# Exploring mutations in a nanobody against Lentilactobacillus acylphosphatase

Target, acylphosphatase from Lentilactobacillus: MTLKTISINVTGIVQGVGFRYYTIKAARKLDLTGWVKNLPDGSVQIMATGPAEQLDQFSAVVKKSPAPAGKVTNFTINYLPYHTFDDFNVKY

Starting nanobody (VHH): QVQLQESGGGLVQAGGSLRLSCAASGSISSFSDIGWYRQAPGKEREFVAGINSKGYTAYADSVKGRFTISRDNDTVYLQMNSLKPEDTAVYYCAARERRKHVETRTRRYWGQGTQVTVSS

A model of the two together, with the target as the first chain:
């Protein structure tokens, strides 16, 4: 029973559609910590820490876009060394 | 007001053991996760071990197999075995508050720290 950290990068219609807001809500419902950030190239990067089962559920939500007006066309995920975060918020 | 108090630090020879305790005002179950961090002189504070409310754990690579985190209702423990001089640091207990609602923020509360010194 271990805690893990993942990095997700998504492209598509993911900025200007509330994507970060809905991502935060999804992560917090799963008691994950981390952040979500708009990148200059129009993509979104996410860091999340929690149990593997909750991270898998979260990844599935992100892949299908948590935002109703959003669309994810490319999704990548990497497992990282464990990081702690105090909450789940926007990172600038 | 959340308060965390570490105890169990001290001076020990290399190869020895120590057990740190972290007591919280109120119940430990009121937190989402609790962990141990350490800071050696001239270094940044680093994560050592953590445990969440469901018993999931994480360890820094440098302490895996030597340190064990555990908890009861009132206290979180760090059993430190096979101690090395490089484990010398101030050890901090820190706890992240449980989220009451998805719209609220959470913060991490920190203890005062306890010194661990491992002599060769």
């Amino acid at each position: 029973m271990t805690l893990k950290t993942i990095s997700i990068n998504v492209t598509g219609i993911v900025q200007g559609v509330g994507f970060r807001y809905y991502t935060i809500k999804a992560a917090r419902k799963l008691d994950l910590t981390g952040w979500v950030k708009n990148l200059p190239d129009g993509s979104v990067q996410i860091m999340a820490t929690g149990p593997a089962e909750q991270l898998d559920q979260f990844s599935a939500v992100v892949k299908k876009s948590p935002a109703p007006a959003g669309k994810v066309t490319n999704f990548t995920i990497n497992y990282l060394p464990y990081h702690t975060f105090d909450d789940f918020n926007v990172k600038y | 007001q959340v308060q965390l108090q570490e105890s169990g630090g001290g001076l020990v020879q290399a190869g020895g053991s120590l057990r740190l305790s972290c007591a919280a005002s109120g119940s430990i179950s009121s937190f989402s996760d609790i962990g141990w961090y350490r800071q050696a002189p001239g270094k940044e504070r680093e994560f050592v071990a953590g445990i969440n409310s469901k018993g999931y754990t994480a360890y820094a690579d440098s302490v895996k197999g030597r340190f064990t985190i555990s908890r009861d209702n009132d206290t979180v423990y760090l059993q430190m075995n096979s101690l090395k001089p490089e484990d010398t640091a101030v050890y901090y207990c820190a706890a992240r508050e449980r989220r009451k609602h998805v719209e609220t923020r959470t913060r991490r509360y920190w203890g005062q720290g306890t010194q661990v010194t491992v002599s060769s």

The site spans the target's N-terminus, a helix bearing Tyr21, Lys25, Arg28 and Lys29, the adjoining Asp31 to Thr33, and the stretch from Tyr82 to Asn89. The binder's CDR2 covers the N-terminus, its framework meets Tyr82 and Thr84, and CDR3 reaches from the helix to the acidic Asp86 and Asp87.

All structures and binding outcomes here are computed, and none has been measured. Numbering is sequential along each chain, without an antibody scheme. Each candidate mutates the working design, the best so far.

## T104I, R105E and R107M

These CDR3 residues only graze the target: Thr104 at Arg28, Arg105 at Arg28, Asp87 and Asn89, and Arg107 at Asp86. With the three mutations, predicted association deteriorates sharply. No reliable binding pose emerges. Trading two positive charges for a negative one may be costly beside the target's aspartates.

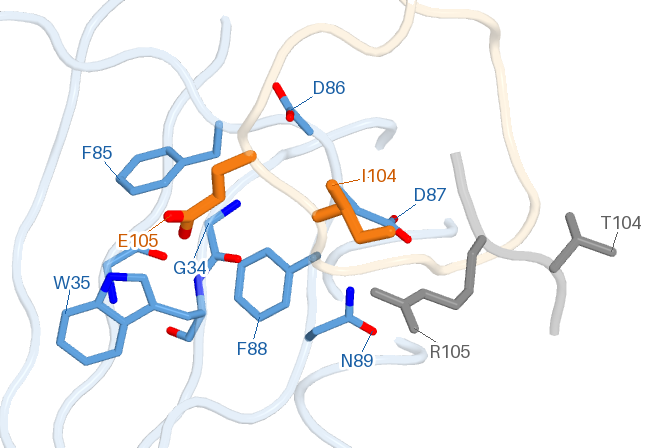
R105E and T104I, overlaid on the earlier pose near target Asp86, Asp87 and Asn89, with old side chains gray, new ones orange and target residues blue. Each close-up shows one of several predicted models, with close polar atoms joined by dashes; a bond that most other predictions lack is treated as absent in the text.

## R96K and T106V

Arg96 forms a salt bridge with the target's Asp31 and rests on Thr33 and Asp86, while Thr106 hydrogen-bonds to Asp86 and Asp87. With this pair, computed binding is far down. Lys96 loses the bridge, and Val106, lacking a hydroxyl, keeps only its backbone bond and packing at Asp87. Charge alone apparently cannot replace arginine's broad guanidinium group, though either mutation could be responsible.

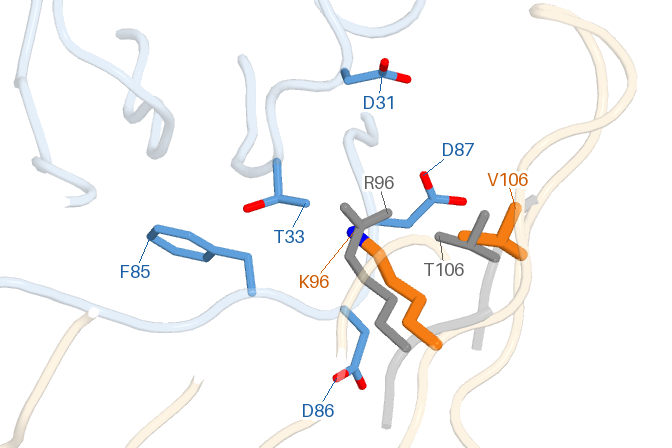
R96K and T106V near target Asp31, Thr33, Asp86 and Asp87.

## N52W and T57V

In CDR2, Asn52 brushes the target's Leu3 and Pro51, and Thr57 pairs backbone to backbone with Met1 and Leu3. What follows from mutating both is a predicted impairment. Trp52 settles against Leu3 and Tyr82, but the backbone pairing disappears, as does binder Tyr56's contact with Thr2. The bulky indole may displace the target's N-terminus.

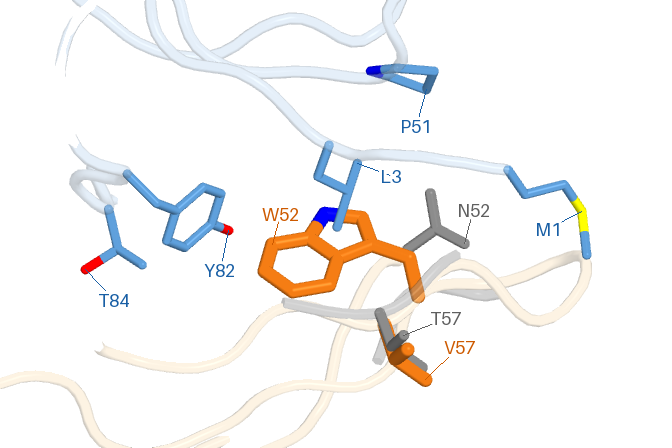
N52W and T57V near target Met1, Leu3 and Tyr82.

## S32T and R105K

Ser32 in CDR1 lightly touches the target's Asp31, and Arg105 skims Arg28, Asp87 and Asn89. These mutations produce much looser modelled binding. Both new residues remain peripheral, but binder Thr106 exchanges hydrogen bonds to Asp86 and Asp87 for packing, and Arg108 stops packing on Asp86. Even conservative changes may shift CDR3.

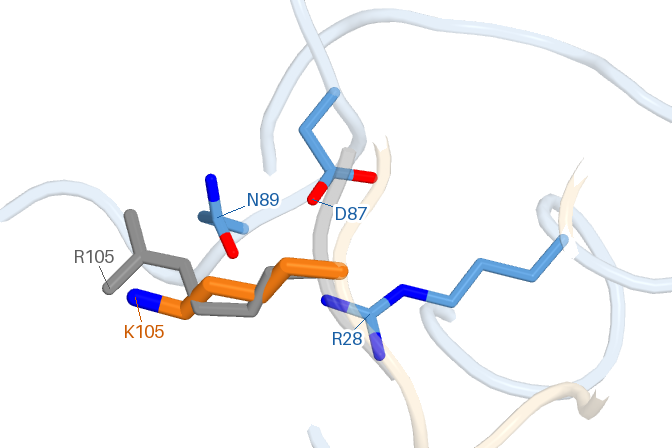
R105K near target Arg28, Asp87 and Asn89.

## A58V and R96Y

Ala58 nestles against the target's Leu3 and Tyr82, and Arg96 bridges to Asp31. The predicted outcome is a strongly destabilized complex, with no dependable pose. Tyrosine cannot supply the salt bridge, and valine may crowd a space that suits alanine.

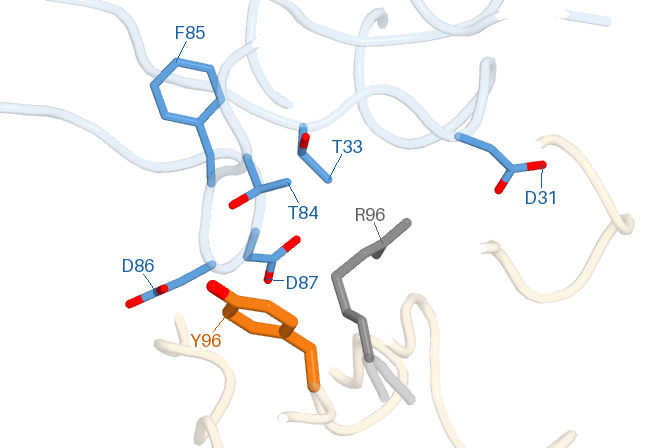
R96Y near target Asp31, Thr33 and Asp86.

## S29D and R99Y

Ser29 makes no lasting target contact. Arg99 forms a salt bridge with the target's Asp87 but lies against the like-charged Arg28. This variant is predicted to bind more avidly and becomes the working design.

Tyr99 packs against Arg28 and Asp31 and hydrogen-bonds to the backbone of Leu32 and Phe88. Elsewhere in the binder, Asn52 now packs on Leu3, Tyr56 bonds to Glu53 and Arg96 to Asp31's backbone, while Thr106 loses bonds to Asp86 and Asp87. Replacing repulsion with a neutral ring that can hydrogen-bond plausibly helps. Asp29 stays clear of the target, but its contribution cannot be separated.

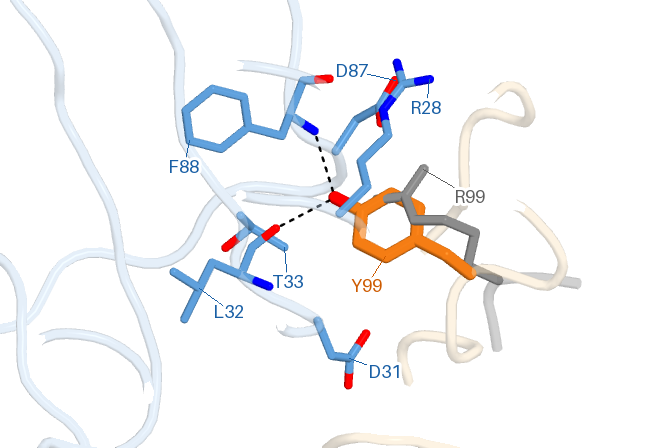
R99Y near target Arg28, Asp31, Leu32 and Phe88.

## K54R, Y56H and R107L

Tyr56 covers the target's Met1, Thr2, Leu3 and Pro51 and bonds to Glu53. Lys54 has no steady partner, and Arg107 grazes Asp86. With these mutations, predicted association weakens. His56 retains only Met1 and Leu3, while Arg54 and Leu107 add nothing. A polar imidazole may suit this largely nonpolar patch poorly.

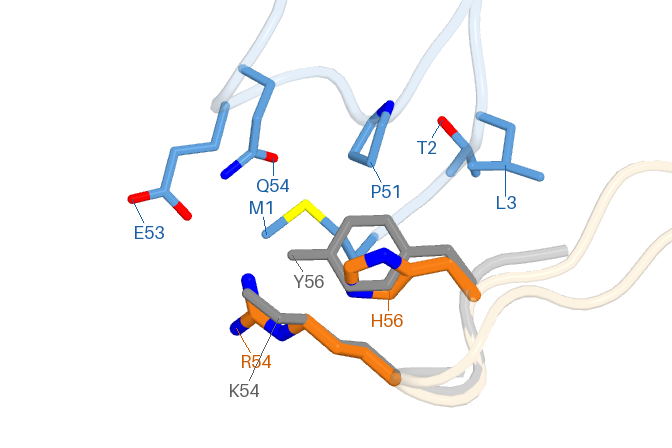
Y56H and K54R near target Met1, Leu3 and Glu53.

## R96L, T104S and R105K

Arg96 grips the target's Asp31 and Thr104 brushes Arg28. In the working design, Arg105 bridges to Asp87, close to Arg28's like charge. Computed binding drops steeply, and no pose is convincing. Leucine cannot pair with Asp31, a likely contributor.

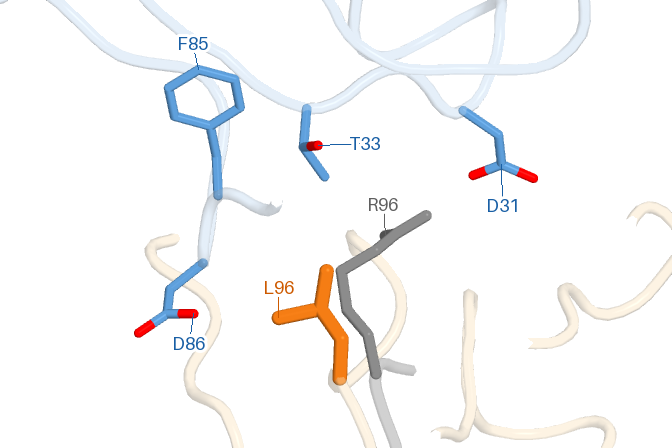
R96L near target Asp31, Thr33 and Asp86.

## N52S, T104G and R108V

Asn52 rests on the target's Leu3, and Thr104 lightly meets Arg28. Arg108 bridges to Asp86 and bonds to Phe85's backbone. A severe impairment is predicted, leaving the binder's placement uncertain. Valine can make neither of Arg108's polar interactions, and glycine may loosen the loop.

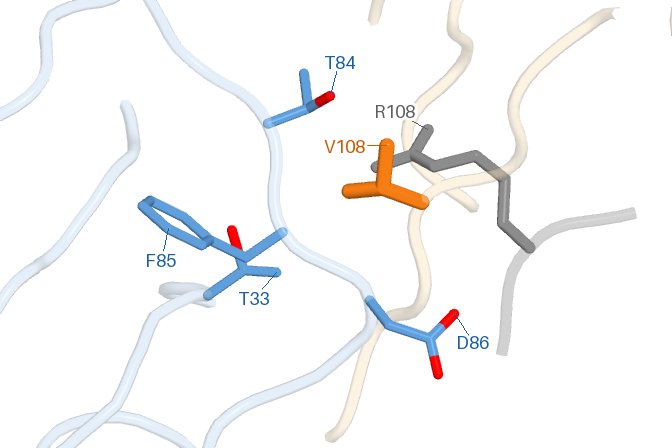
R108V near target Phe85 and Asp86.

## S32R and Y99D

Ser32 now hydrogen-bonds to the target's Asp31, while Tyr99 lies against Arg28 and Asp31 and bonds to nearby backbone. The mutations produce far looser predicted binding, without a trustworthy pose. Aspartate lacks tyrosine's reach and may repel Asp31, while arginine could be too large for position 32.

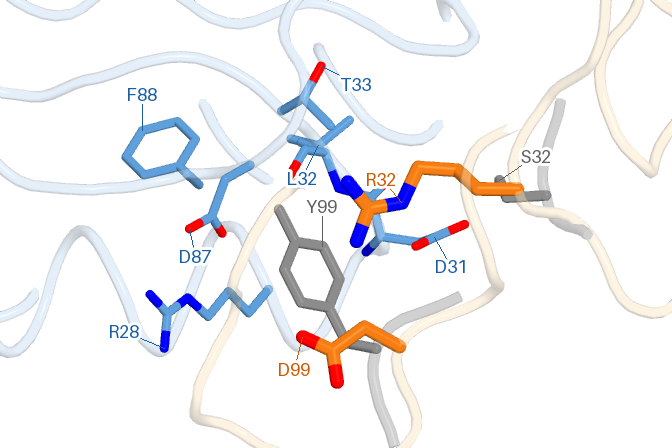
Y99D and S32R, overlaid on the earlier pose near target Arg28, Asp31 and Phe88.

## T106E and R108H

Thr106 now only skims the target's Asp86 and Asp87, whereas Arg108 holds Phe85 and Asp86. The modelled complex is greatly destabilized and has no well-defined pose. Adding an acid while substituting a mostly neutral histidine probably disfavors this acidic loop.

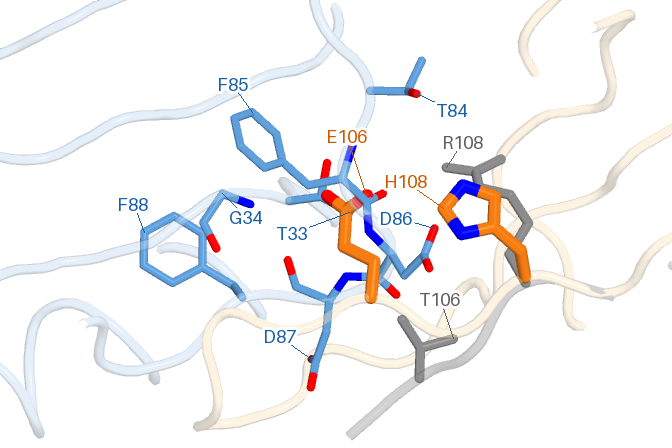
T106E and R108H, overlaid on the earlier pose near target Phe85, Asp86 and Asp87.

## V102P and R107Y

Val102 sits against the target's Lys25, Arg28 and Lys29, with a backbone bond to Arg28. Arg107 grazes Asp86. This variant is expected to bind less avidly. Pro102 keeps the bond but stops packing on Arg28, Tyr107 stays peripheral, and binder Arg96 loses its bond to Asp31's backbone. Proline may fit the helix less snugly.

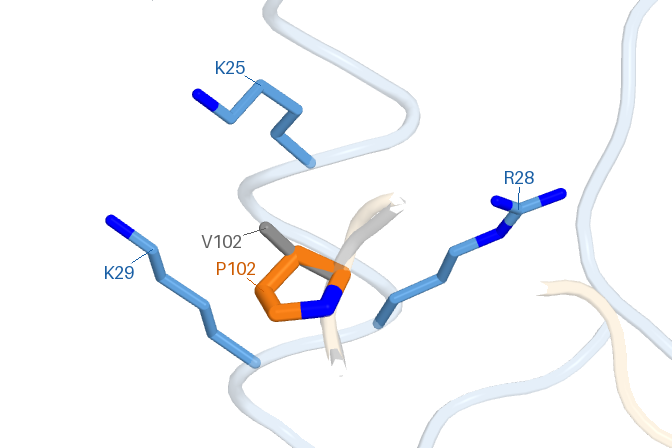
V102P near target Lys25, Arg28 and Lys29.

## Y56P, R98L and Y99L

Tyr56 covers the target's N-terminus, Arg98 brushes Asp31, and Tyr99 bonds to the Leu32 and Phe88 backbone. With these mutations, predicted association deteriorates badly, and no credible pose is found. Leucine lacks Tyr99's ring and hydroxyl, and proline may distort CDR2.

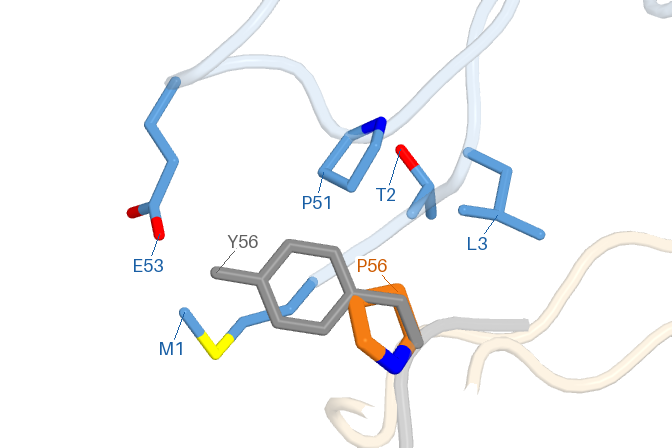
Y56P, overlaid on the earlier pose near target Met1, Thr2 and Leu3.

## Y56D, V102T and R108I

Tyr56 lies on the target's N-terminus, Val102 on its helix, and Arg108 on Asp86. Computed binding is far down, with no reliable pose. Each mutation plausibly mismatches its surroundings: an acid near Leu3 and Glu53, a hydroxyl replacing a methyl group used for packing, and a hydrocarbon facing Asp86.

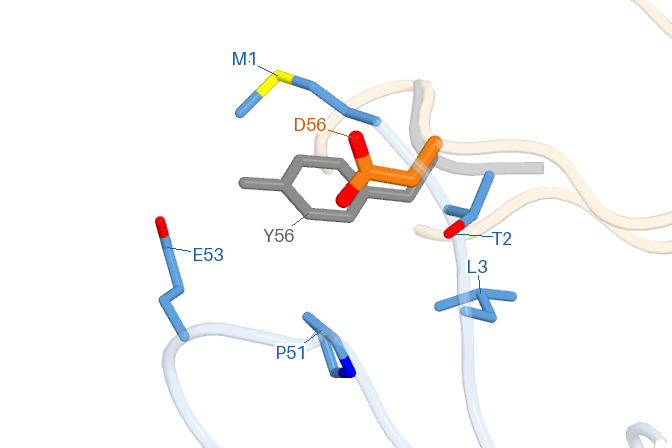
Y56D, overlaid on the earlier pose near target Leu3, Pro51 and Glu53.

## V102Y and T104Y

Val102 packs on the target's Lys25, Arg28 and Lys29, and Thr104 just reaches Arg28. What follows is a large predicted impairment, and the pose is unresolved. Two aromatic rings may be too bulky against the helix.

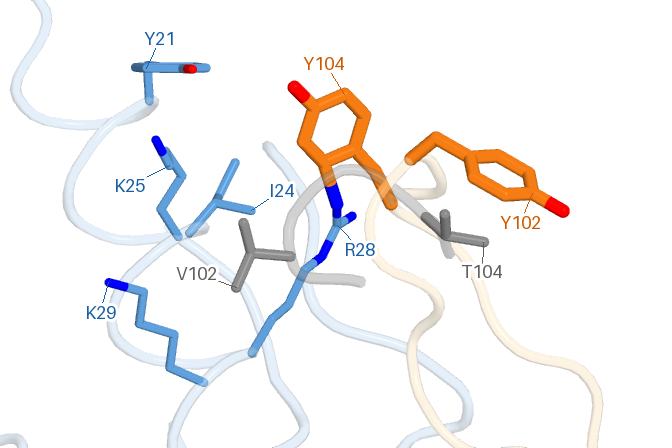
T104Y and V102Y near target Tyr21, Lys25 and Arg28.

## Y56F and R107Y

Tyr56 covers the target's N-terminus and bonds to Glu53, while Arg107 skims Asp86. The pair produces looser modelled binding. Phe56 keeps Met1, Thr2, Leu3 and Pro51 but loses Glu53, and Tyr107 gains nothing. The missing hydroxyl could matter, but so could losing Arg107's charge near Asp86, a feature of several weaker candidates.

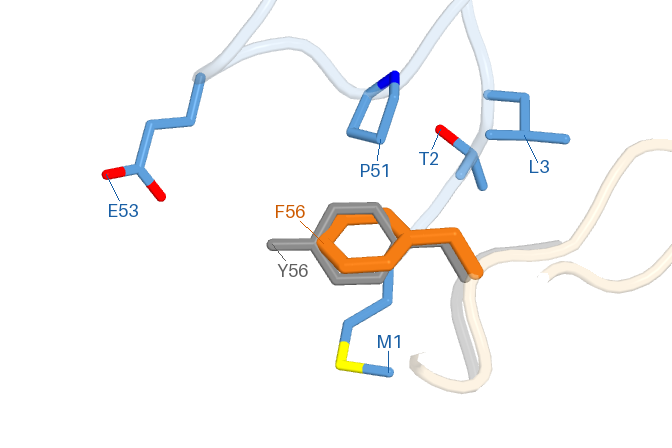
Y56F near target Leu3, Pro51 and Glu53.

## T106R and R107H

Thr106 lightly touches the target's Asp86 and Asp87, and Arg107 brushes Asp86. The predicted outcome is a much less stable complex with no dependable pose. Such slight contacts do not explain the loss, so loop shape may be involved.

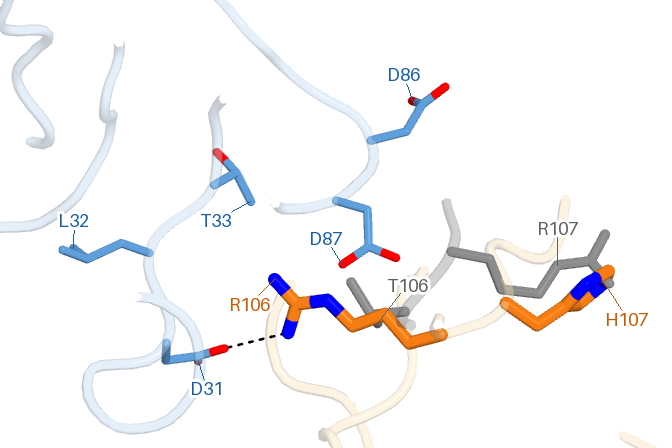
T106R and R107H near target Asp31, Asp86 and Asp87.

## Y56I, R98P and E103D

Tyr56 spans the target's N-terminus, Pro51 and Glu53, and Arg98 grazes Asp31. In the starting model, Glu103 bonds to Tyr21 and bridges to Lys25, and it keeps both here before mutation. This variant is predicted to bind more avidly and becomes the working design.

Ile56 packs only on Met1, Thr2 and Leu3, Pro98 still grazes Asp31, and Asp103 merely brushes the helix. Binder Thr57 also loses its backbone bond to Leu3. These contacts do not explain the gain. Proline might stiffen CDR3 favorably, or isoleucine might suit the nonpolar patch, but no mutation is tested alone.

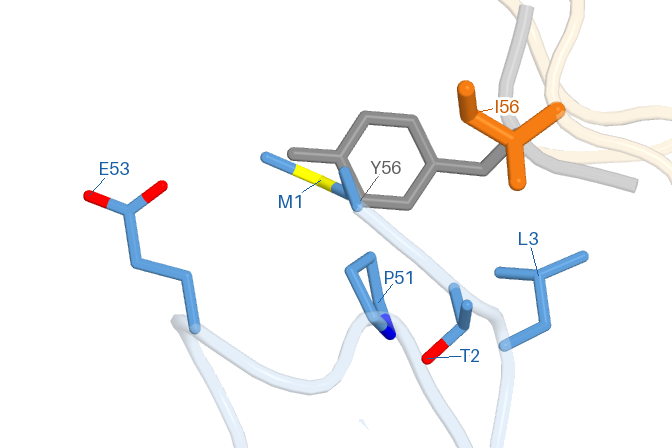
Y56I near target Met1, Thr2 and Leu3.

## The resulting design

The best design carries S29D, Y56I, R98P, R99Y and E103D. It has a confidently modelled interface and is predicted to bind far better than the start.

Its sequence: QVQLQESGGGLVQAGGSLRLSCAASGSIDSFSDIGWYRQAPGKEREFVAGINSKGITAYADSVKGRFTISRDNDTVYLQMNSLKPEDTAVYYCAAREPYKHVDTRTRRYWGQGTQVTVSS

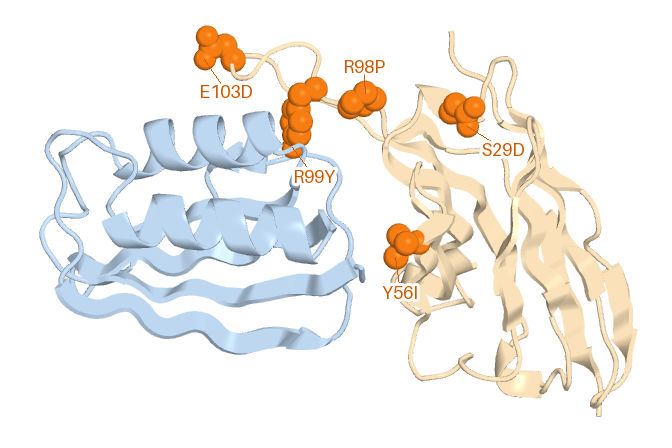
The final complex, with the target pale blue, the binder pale orange and side chains that differ from the start as orange spheres.

## What the predictions favor

Every candidate combines mutations, so preferences at single positions are inferences. Against the target's acidic residues, the predictions favor arginine at binder position 96 for Asp31, 105 for Asp87 and 108 for Asp86. Beside the target's Arg28, they favor tyrosine at 99, which offers both packing and hydrogen bonds to backbone, and a compact valine at 102.

The target's N-terminus and Tyr82 suit nonpolar contact from binder Ile56, Ala58 and Phe47. The binder's Tyr37 and Ser32 add hydrogen bonds to Thr84 and Asp31, respectively. The bond to the target's Glu53 and the salt bridge to Lys25 appear dispensable.

The predictions discourage acids facing the target's aspartates, lysine as a stand-in for the bridging arginines, and bulky rings against the helix. They also favor leaving binder residues 104 to 108 intact, since every candidate altering that stretch fares worse, even where the original contacts are slight.